Client: The target is a DUF1934 family protein from Erysipelotrichaceae: MTPFIVLKDLTNDEVVYEGEGTIRTQGGLQVIEFGGKDGAFRYSFDDRHCEITSRQEVTVHLNVGLDPVSHGWIDTPYGRIDVETFTKKYEIQNNVVEVAYTLSLHGNEQLFHFKLEIQEKE

The starting antibody Fv, numbered sequentially along its heavy (H:) and light (L:) chains, is: VH: QVQLVQSGAEVRKPGASVTVSCKTSGYTITDYPMVWVRQAPGQGLEWMGVILPDNDETYFAQKFKGRVTLTRDTSTSTVFMELSSLRSDDTAIYYCARPGDGDDDTYVPSPLAFWGQGTLVTVSS VL: DIVMTQSPLSLPVTPGEAASISCRSSQSSRNPAISMFLDWYLQKPGQSPQLLIYLVSNRYTGVPHRFSGSGSGTEFTLKISRVEAEDVGVYYCMQGVPKRTFGQGTKVEIK

Backbone model:
């Protein structure tokens, strides 16, 4: 199965990824993986929760969902850095997963807003 | 009171090696990483690498592949940076730097709060 | 590798004026959490660098409140609300994760 995946950064109006990916169901969750050769994204979600993994130069693990306060971490060569997440928006409509959240570390917050769209290939 | 005192200026020919020492006081040397940064004449700051606490693991900028070695001597509270196969463009001031203390329970790869005075290394061809 | 680009590279100021230095990261939105690890340093003439701001906006201990940092994503700003003569030197931004990458520096001097 080779769906077409588009991940957009809605804060900066930027396409982060556009290309093929995989979709599967695992334990009641939808799991979408994409990103190509040197990077990987994984969205594992149901109607209440989404676990986001981004594996680039470091690996970022985030939990977002309808329970707005949650936890994330960043795995770096220097060790694991814990962050807190606060979900502002978590919406799933058909083939679109939209998430908005803040990451907090040491009293500082950064807002992120992404849209993950699954397109069927002709 | 945290202090980082570096060894004195060095002159070398291309192809040689140099070691710069960074003597620490005011903290336990195995509790914090030590970062090395250099600055060529008239140029900006350039990160070289880090030696981590506890296990002496090291990570380096790709530019310094196989040329830089970081070691730690706990008996003298000193960190050493050795740069080998020197070239004329290695002429720079070399700094040791240590991350600051966090006051919360959240780990951050700490910003470089404490710096040595710098050591000029001159490589003349 | 990440490239940090500062603007301007030279900033002559009159004491009492505001100053603003920008820093742009080549880091993409693929790793959004990394943007939080952005520091600012000042290197006064003849001195070692000193930490001013960490985690985008946190003033380090003892740093005057006239210094403030802001930004998100790939764009960051250091502001000095009222420049004093002691503020002269070269200012560097640094992306601290995954590796430490400095901007090229902004020289602030009294005109």
């Amino acid at each position: 199965m080779t769906p077409f995946i588009v991940l957009k950064d809605l804060t900066n109006d930027e396409v982060v990824y556009e290309g093929e990916g995989t979709i599967r169901t695992q334990g009641g969750l939808q799991v979408i993986e994409f990103g190509g050769k040197d990077g990987a994204f994984r969205y594992s979600f149901d109607d209440r929760h989404c676990e986001i993994t981004s594996r680039q130069e470091v690996t970022v693990h985030l939990n977002v969902g309808l329970d707005p306060v949650s936890h994330g971490w960043i795995d770096t060569p220097y060790g694991r850095i814990d962050v807190e997440t606060f979900t502002k928006k978590y919406e799933i409509q058909n083939n679109v997963v939209e998430v908005a959240y803040t990451l907090s570390l040491h009293g500082n917050e950064q807002l992120f807003h992404f849209k993950l769209e699954i397109q069927e290939k002709e | 009171q945290v202090q980082l005192v570096q060894s004195g200026a060095e002159v070398r020919k291309p192809g040689a090696s140099v070691t710069v020492s960074c003597k620490t006081s005011g903290y336990t040397i195995t509790d914090y990483p030590m970062v090395w940064v250099r600055q060529a004449p008239g140029q900006g700051l350039e990160w070289m690498g880090v030696i981590l606490p506890d296990n002496d693991e090291t990570y380096f900028a790709q530019k310094f592949k196989g040329r830089v070695t970081l070691t730690r001597d706990t008996s003298t509270s000193t960190v050493f940076m050795e740069l080998s196969s020197l070239r004329s463009d290695d002429t720079a001031i070399y700094y040791c730097a240590r991350p600051g203390d966090g006051d919360d329970d959240t780990y951050v790869p700490s910003p470089l709060a404490f710096w040595g005075q710098g050591t000029l290394v001159t490589v003349s061809s | 590798d990440i490239v940090m680009t500062q603007s301007p590279l030279s900033l002559p100021v009159t004491p009492g004026e505001a100053a603003s230095i920008s820093c742009r990261s080549s880091q993409s939105s693929r790793n959004p959490a990394i943007s939080m690890f952005l520091d600012w340093y000042l290197q006064k003439p003849g001195q070692s660098p000193q930490l001013l701001i960490y985690l985008v906006s946190n003033r380090y201990t003892g740093v005057p409140h006239r210094f403030s940092g802001s930004g998100s994503g790939t764009e960051f700003t250091l502001k000095i609300s009222r420049v004093e003569a002691e503020d002269v030197g070269v200012y560097y931004c640094m992306q601290g994760v995954p590796k430490r990458t400095f901007g090229q520096g902004t020289k602030v001097e009294i005109k």

Consultant: Every structure and binding outcome here is a computed prediction, not a measurement.

Client: What happens with isoleucine in place of H:Val108, in CDR-H3?

Consultant: Predicted binding is about the same. Valine packs against the target's Leu105, while the longer isoleucine meets neighboring His106 instead, apparently an even trade. The starting sequence remains the working design.

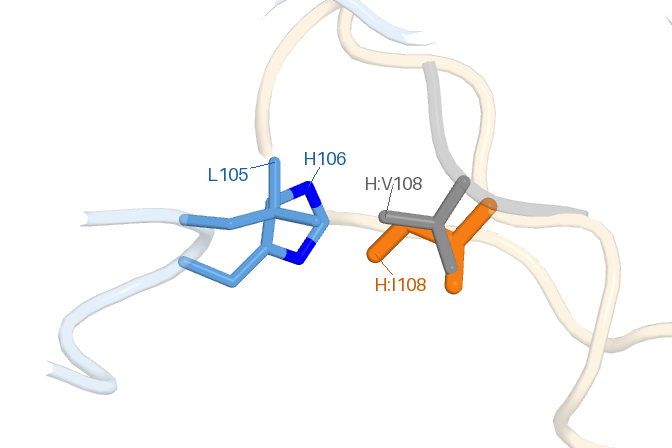
Isoleucine in place of H:Val108 near Leu105 and His106, with the old side chain gray, the new one orange and target residues blue. Each close-up shows one of several predicted models, with close polar atoms joined by dashes; the text follows the consensus of the predictions, so the two can differ.

Client: And tryptophan in place of L:Asn31, in CDR-L1?

Consultant: That variant comes out behind in the prediction. Asparagine hydrogen-bonds to the target's Ser54 and touches Gln56. Tryptophan bonds to Gln56 and spreads over Glu57 and Val58, but gives up Ser54. Next door, L:Arg30 loses its bond to the target's Val16 backbone and its contact with Phe41, so the bulky ring may unsettle the loop.

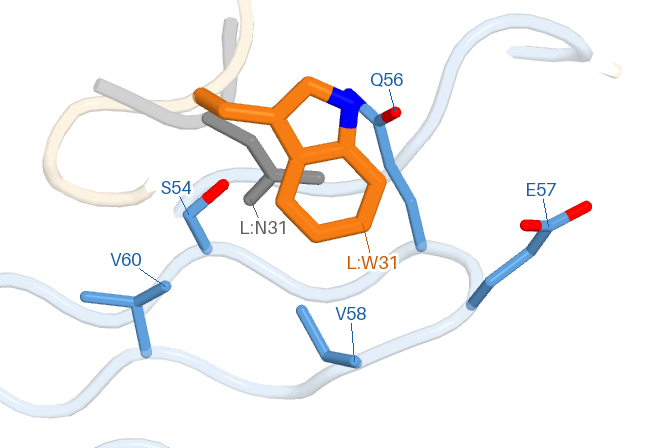
Tryptophan in place of L:Asn31, with target Ser54, Gln56, Glu57 and Val58.

Client: How about methionine in place of H:Tyr107, tryptophan in place of L:Leu55 and glutamate in place of L:Pro98?

Consultant: Computed binding goes down. The CDR-L3 glutamate sits close to the target's Glu57, where like charges could repel. In CDR-L2, tryptophan loses leucine's contact with the target's Asn108, and L:Asn58 loses its bond to the His106 backbone. H:Met107, like the tyrosine, only grazes the target. No single swap can be blamed.

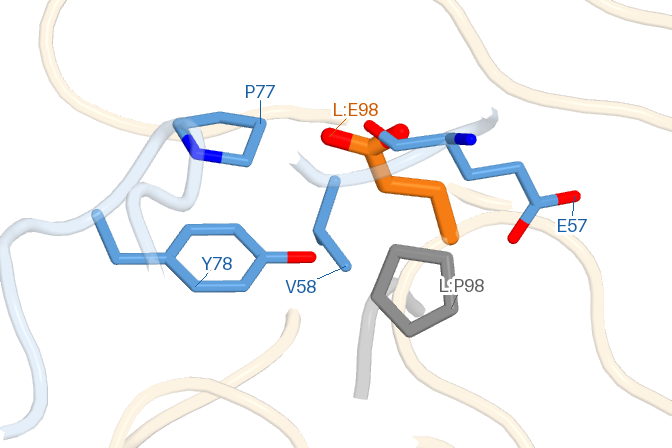
Glutamate in place of L:Pro98, with target Glu57, Val58, Pro77 and Tyr78.

Client: What about glycine in place of H:Pro53, leucine in place of L:Arg30 and leucine in place of L:Arg100?

Consultant: The prediction barely moves. L:Arg30 hydrogen-bonds to the target at Val16, Gly35 and Ser54. Leucine gives up those bonds but nestles among Leu7, Val16, Tyr17 and Phe41, so hydrophobic packing may compensate. The other two positions have little or no target contact either way.

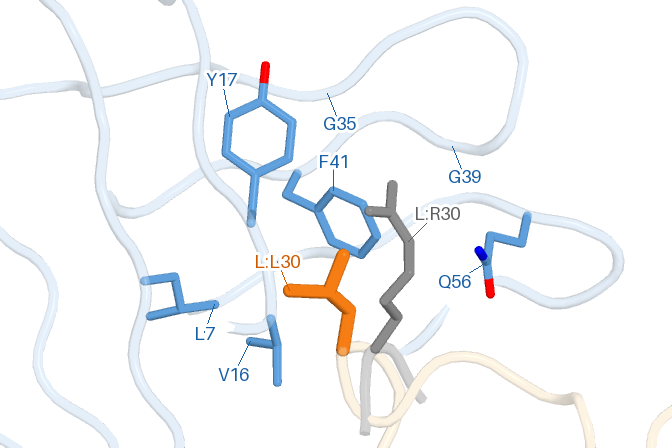
Leucine in place of L:Arg30, with target Leu7, Val16, Tyr17, Gly35 and Phe41.

Client: What does methionine in place of L:Leu55 do?

Consultant: It is expected to reduce affinity. Leucine rests against the target's Leu105, His106 and Asn108. Methionine adds a backbone bond to Asn108 but leaves His106, and L:Asn58 loses its bond there, as in the variant with tryptophan here. Leucine's compact, branched shape may keep CDR-L2 seated on that target loop.

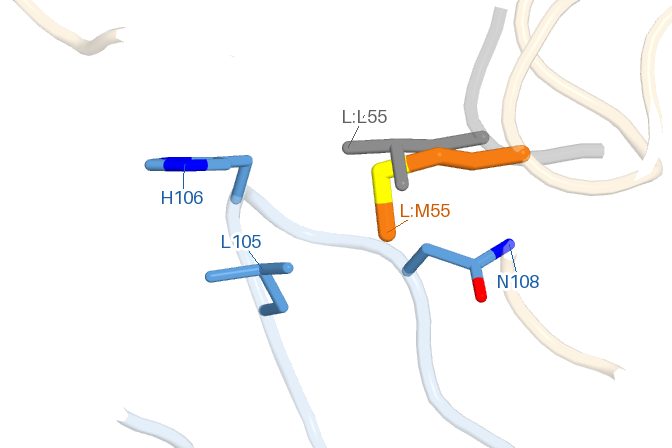
Methionine in place of L:Leu55, with target Leu105, His106 and Asn108.

Client: And aspartate in place of L:Asn58?

Consultant: This one falls behind in the prediction. Asparagine bonds to the backbone of the target's His106, which aspartate hardly reaches. The shapes are similar, but aspartate cannot donate a hydrogen bond from its side chain, a plausible cause. L:Pro32 and L:Met36 also lose contact with target Phe114 and Gln110, respectively.

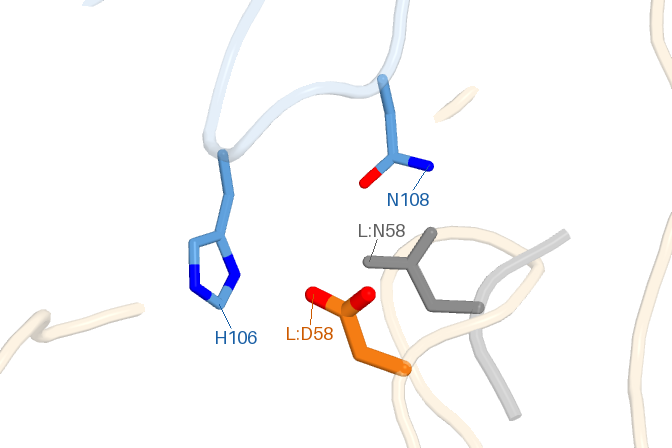
Aspartate in place of L:Asn58, with target His106 and Asn108.

Client: How does glutamate in place of H:Asp104, in CDR-H3, fare?

Consultant: Computed binding holds level. Aspartate hydrogen-bonds to the target's His106, whereas glutamate finds no lasting partner. That bond seems dispensable, though new contacts elsewhere, such as L:Ser29 with target Asn12, may offset its loss.

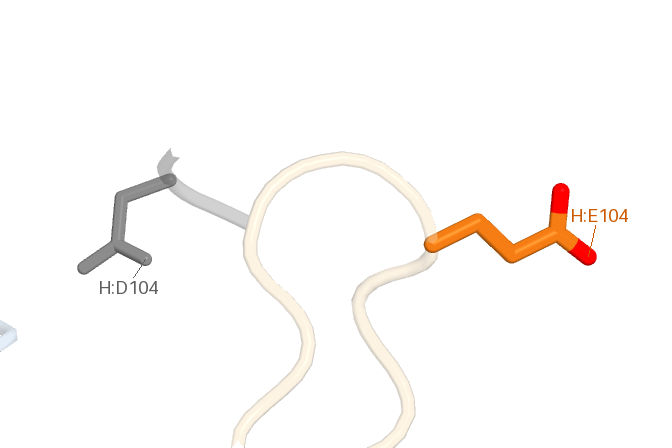
Glutamate in place of H:Asp104, with the old binder laid onto the new pose and no target residue close enough to draw.

Client: What about valine in place of L:Pro98?

Consultant: It comes out ahead in the prediction and becomes the working design. Proline touches the target's Glu57 and bonds through its backbone to Tyr78. Valine packs against both Glu57 and Pro77, and its backbone bonds to Glu57 instead. Unlike proline, it has a backbone NH to donate. Glutamate made similar contacts here, so valine may help by supplying them without a repelling charge.

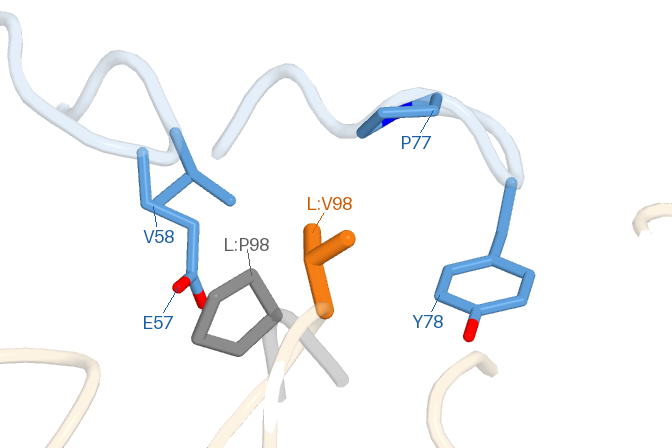
Valine in place of L:Pro98, with target Glu57, Val58, Pro77 and Tyr78.

Client: Building on that, what about leucine in place of H:Tyr107, methionine in place of L:Phe37 and histidine in place of L:Asn58?

Consultant: Together they are expected to reduce affinity. The CDR-L1 phenylalanine lies on a hydrophobic patch formed by the target's Ile74, Ile81 and Leu105, which methionine only skims. H:Leu107 loses tyrosine's contact with target His106, while L:His58 keeps the bond to that residue's backbone. Losing the ring at L:37 is a plausible cause, but it is not isolated.

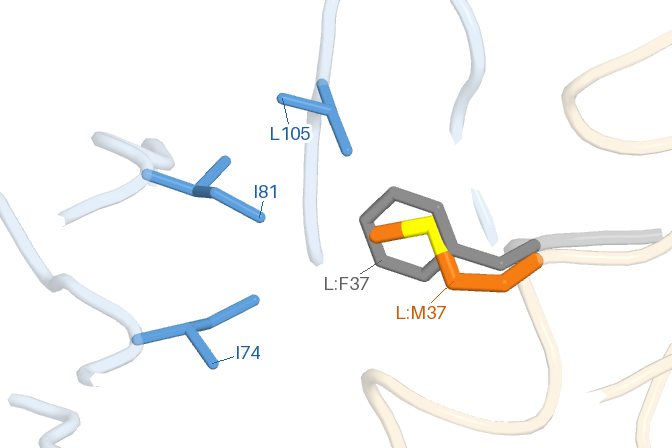
Methionine in place of L:Phe37, with target Ile74, Ile81 and Leu105.

Client: And phenylalanine in place of H:Tyr107?

Consultant: There is no real change in predicted affinity. Without its hydroxyl, the ring packs against the target's Tyr78 instead of His106, and H:Thr106 takes up contact with His106. The hydroxyl appears to matter little.

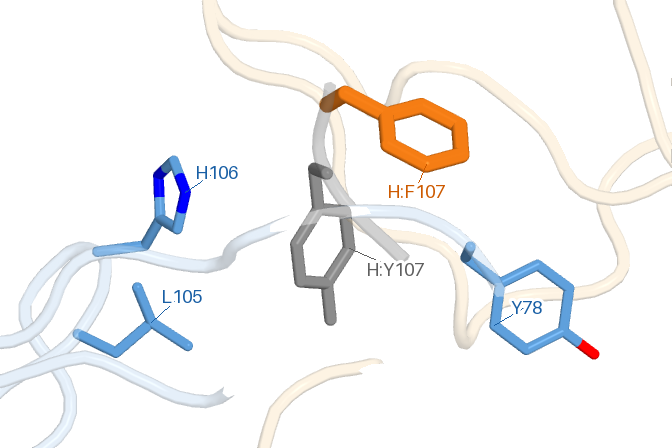
Phenylalanine in place of H:Tyr107, with target Tyr78, Leu105 and His106.

Client: What happens with valine in place of L:Met36, in CDR-L1?

Consultant: Down goes computed binding. Methionine stretches across the target's Leu103, Leu105 and Gln110, but valine keeps only Gln110. Both are hydrophobic, so the position seems to need the reach of a long, flexible side chain.

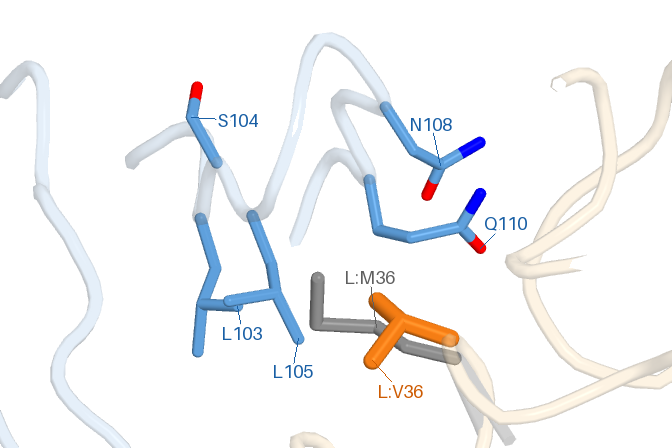
Valine in place of L:Met36, with target Leu103, Leu105 and Gln110.

Client: How about tyrosine in place of H:Pro33, glycine in place of H:Thr106 and leucine in place of L:Arg30?

Consultant: The variant is about even with the working design in the prediction. In CDR-H1, tyrosine packs against the target's Tyr78 just as proline does. H:106 has no stable contact with either residue. L:Leu30 again sheds arginine's hydrogen bonds but keeps target Val16 and Phe41, suggesting that nonpolar packing is much of arginine's contribution.

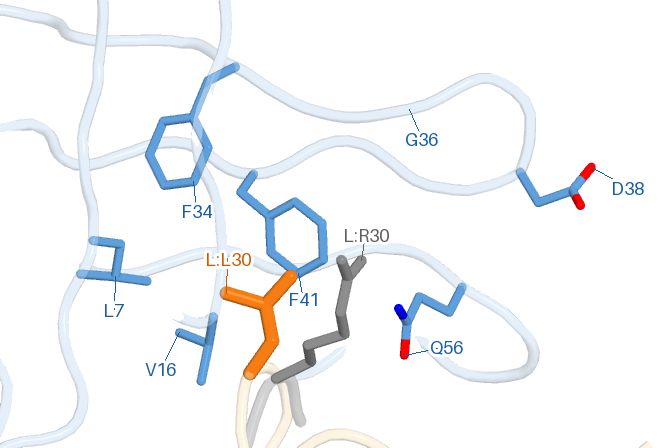
Leucine in place of L:Arg30, with target Leu7, Val16, Asp38 and Phe41.

Client: And serine in place of H:Thr106?

Consultant: Predicted binding stays put. Neither residue keeps hold of the target in these models, so removing a methyl group probably changes little.

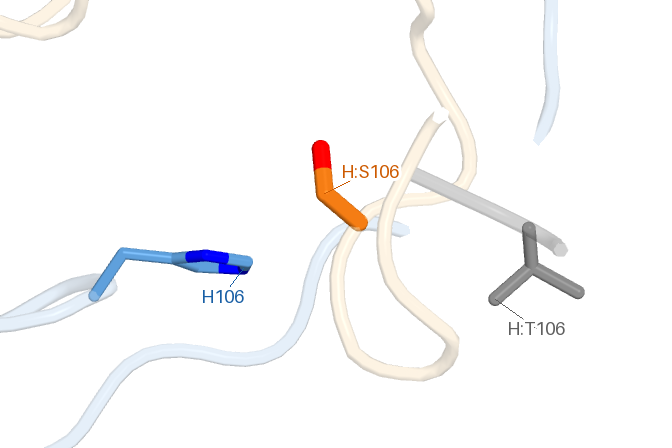
Serine in place of H:Thr106 near target His106, with the old binder laid onto the new pose.

Client: What does leucine in place of L:Pro32, in CDR-L1, do?

Consultant: It leaves expected affinity much as it is. Proline sits against the target's Phe112 and Phe114. Leucine keeps Phe114 and exchanges Phe112 for Ser54 and Leu62, so this largely hydrophobic spot appears to accept either shape. The working design keeps proline.

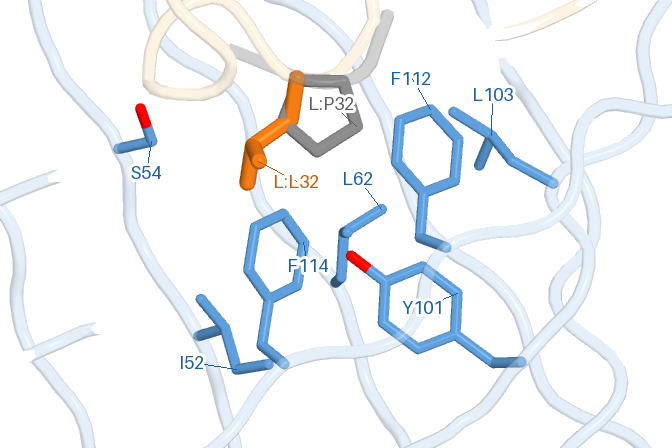
Leucine in place of L:Pro32, with target Ser54, Leu62, Phe112 and Phe114.

Client: What about isoleucine in place of H:Leu52, isoleucine in place of L:Ala33 and leucine in place of L:Val97?

Consultant: The combination is expected to enhance affinity, and all three join the working design. In CDR-H2, H:Ile52 keeps leucine's contacts with the target's Pro77 and Tyr78. L:Ile33 presents more hydrophobic surface than alanine to the same partners, Val60 and Ile74. L:97 shifts from target Val58 and Thr76 to Ile81 and gains a backbone bond to Tyr78. Fuller packing may explain the gain, but the credit cannot be divided.

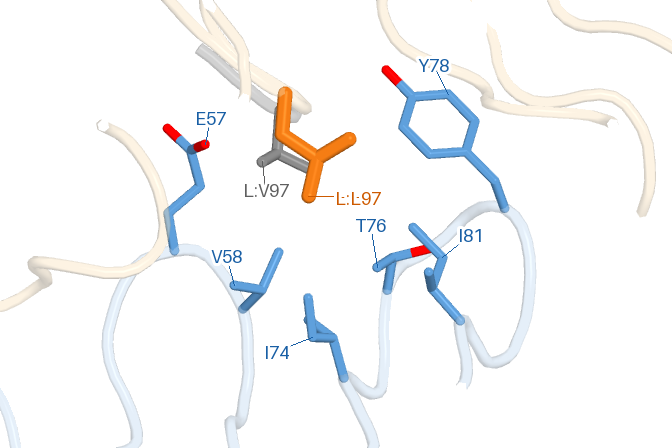
Leucine in place of L:Val97, with target Val58, Thr76, Tyr78 and Ile81.

Client: From there, how do arginine in place of H:Ile52, glycine in place of L:Ser29 and glutamine in place of L:Asn58 fare?

Consultant: They come out behind in the prediction. Serine hydrogen-bonds to the target's Asp9 and Glu14, and glycine, with no hydroxyl, loses both. Neighboring L:Arg30 also lets go of target Gly35 and Asp38. H:Arg52 keeps its packing and adds a bond to the target's Pro77 backbone, and L:Gln58 retains the His106 bond. That makes the missing serine a suspect, though it is not tested alone.

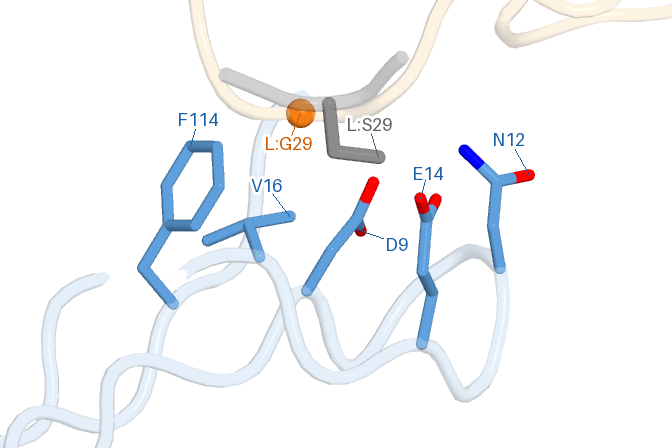
Glycine in place of L:Ser29, with target Asp9, Glu14, Val16 and Phe114.

Client: And asparagine in place of H:Pro33, leucine in place of L:Met36 and glycine in place of L:Arg100?

Consultant: Computed binding drops. Like valine before it, L:Leu36 touches only the target's Gln110, losing Leu103, Ser104 and Leu105. Target Tyr78 also loses its packing with H:Pro33 and its hydrogen bond with L:Arg100. Any of these losses could contribute.

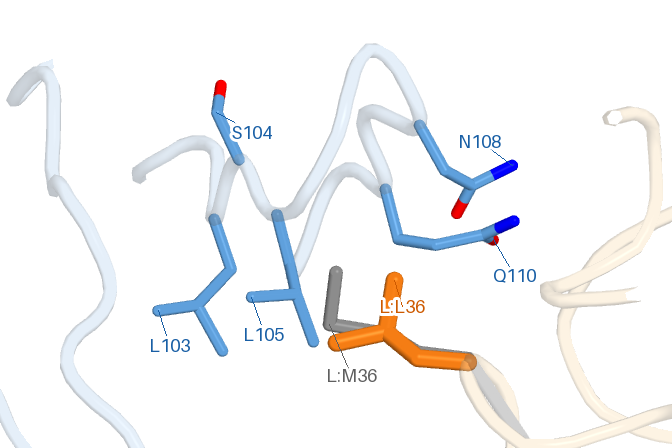
Leucine in place of L:Met36, with target Leu103, Ser104, Leu105 and Gln110.

Client: Which design is best overall?

Consultant: The working design, with H:Ile52, L:Ile33, L:Leu97 and L:Val98. It comes out far ahead of the start in the prediction, with a confidently modeled interface.

Its sequence is: VH: QVQLVQSGAEVRKPGASVTVSCKTSGYTITDYPMVWVRQAPGQGLEWMGVIIPDNDETYFAQKFKGRVTLTRDTSTSTVFMELSSLRSDDTAIYYCARPGDGDDDTYVPSPLAFWGQGTLVTVSS VL: DIVMTQSPLSLPVTPGEAASISCRSSQSSRNPIISMFLDWYLQKPGQSPQLLIYLVSNRYTGVPHRFSGSGSGTEFTLKISRVEAEDVGVYYCMQGLVKRTFGQGTKVEIK

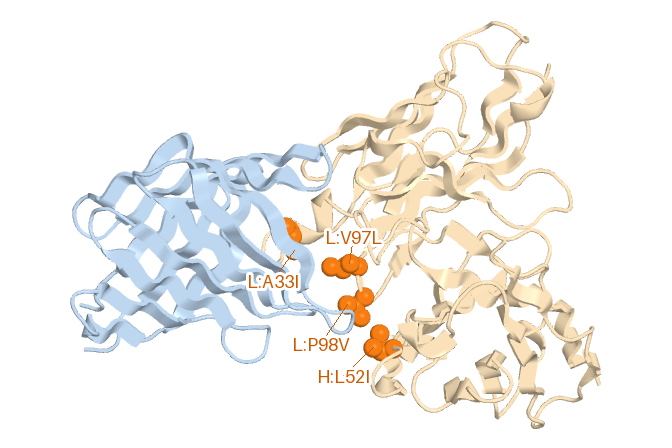
The whole final complex, with the target pale blue, the binder pale orange and side chains that differ from the start as orange spheres.

Client: So what does this target want from a binder?

Consultant: The predictions favor hydrophobic coverage of its strands, mostly by CDR-L1. That means proline or leucine at L:32 against Phe114, a long methionine at L:36 reaching Leu103 and Leu105, and probably isoleucine at L:33 and an aromatic ring at L:37 around Ile74. L:30 seems to accept arginine or leucine against Val16 and Phe41.

At the target's loops, they favor valine at L:98 beside Glu57 and Pro77, with H:Ile52 and L:Leu97 around Tyr78. By His106, they favor leucine at L:55 and a hydrogen-bond donor such as asparagine at L:58. A serine at L:29 appears to suit the acidic Asp9 and Glu14. Conservative swaps in CDR-H3 make little predicted difference.

The predictions argue against a bulky ring at L:31, a shorter reach at L:36, methionine at L:55, aspartate at L:58 and, less certainly, a negative charge facing the target's Glu57.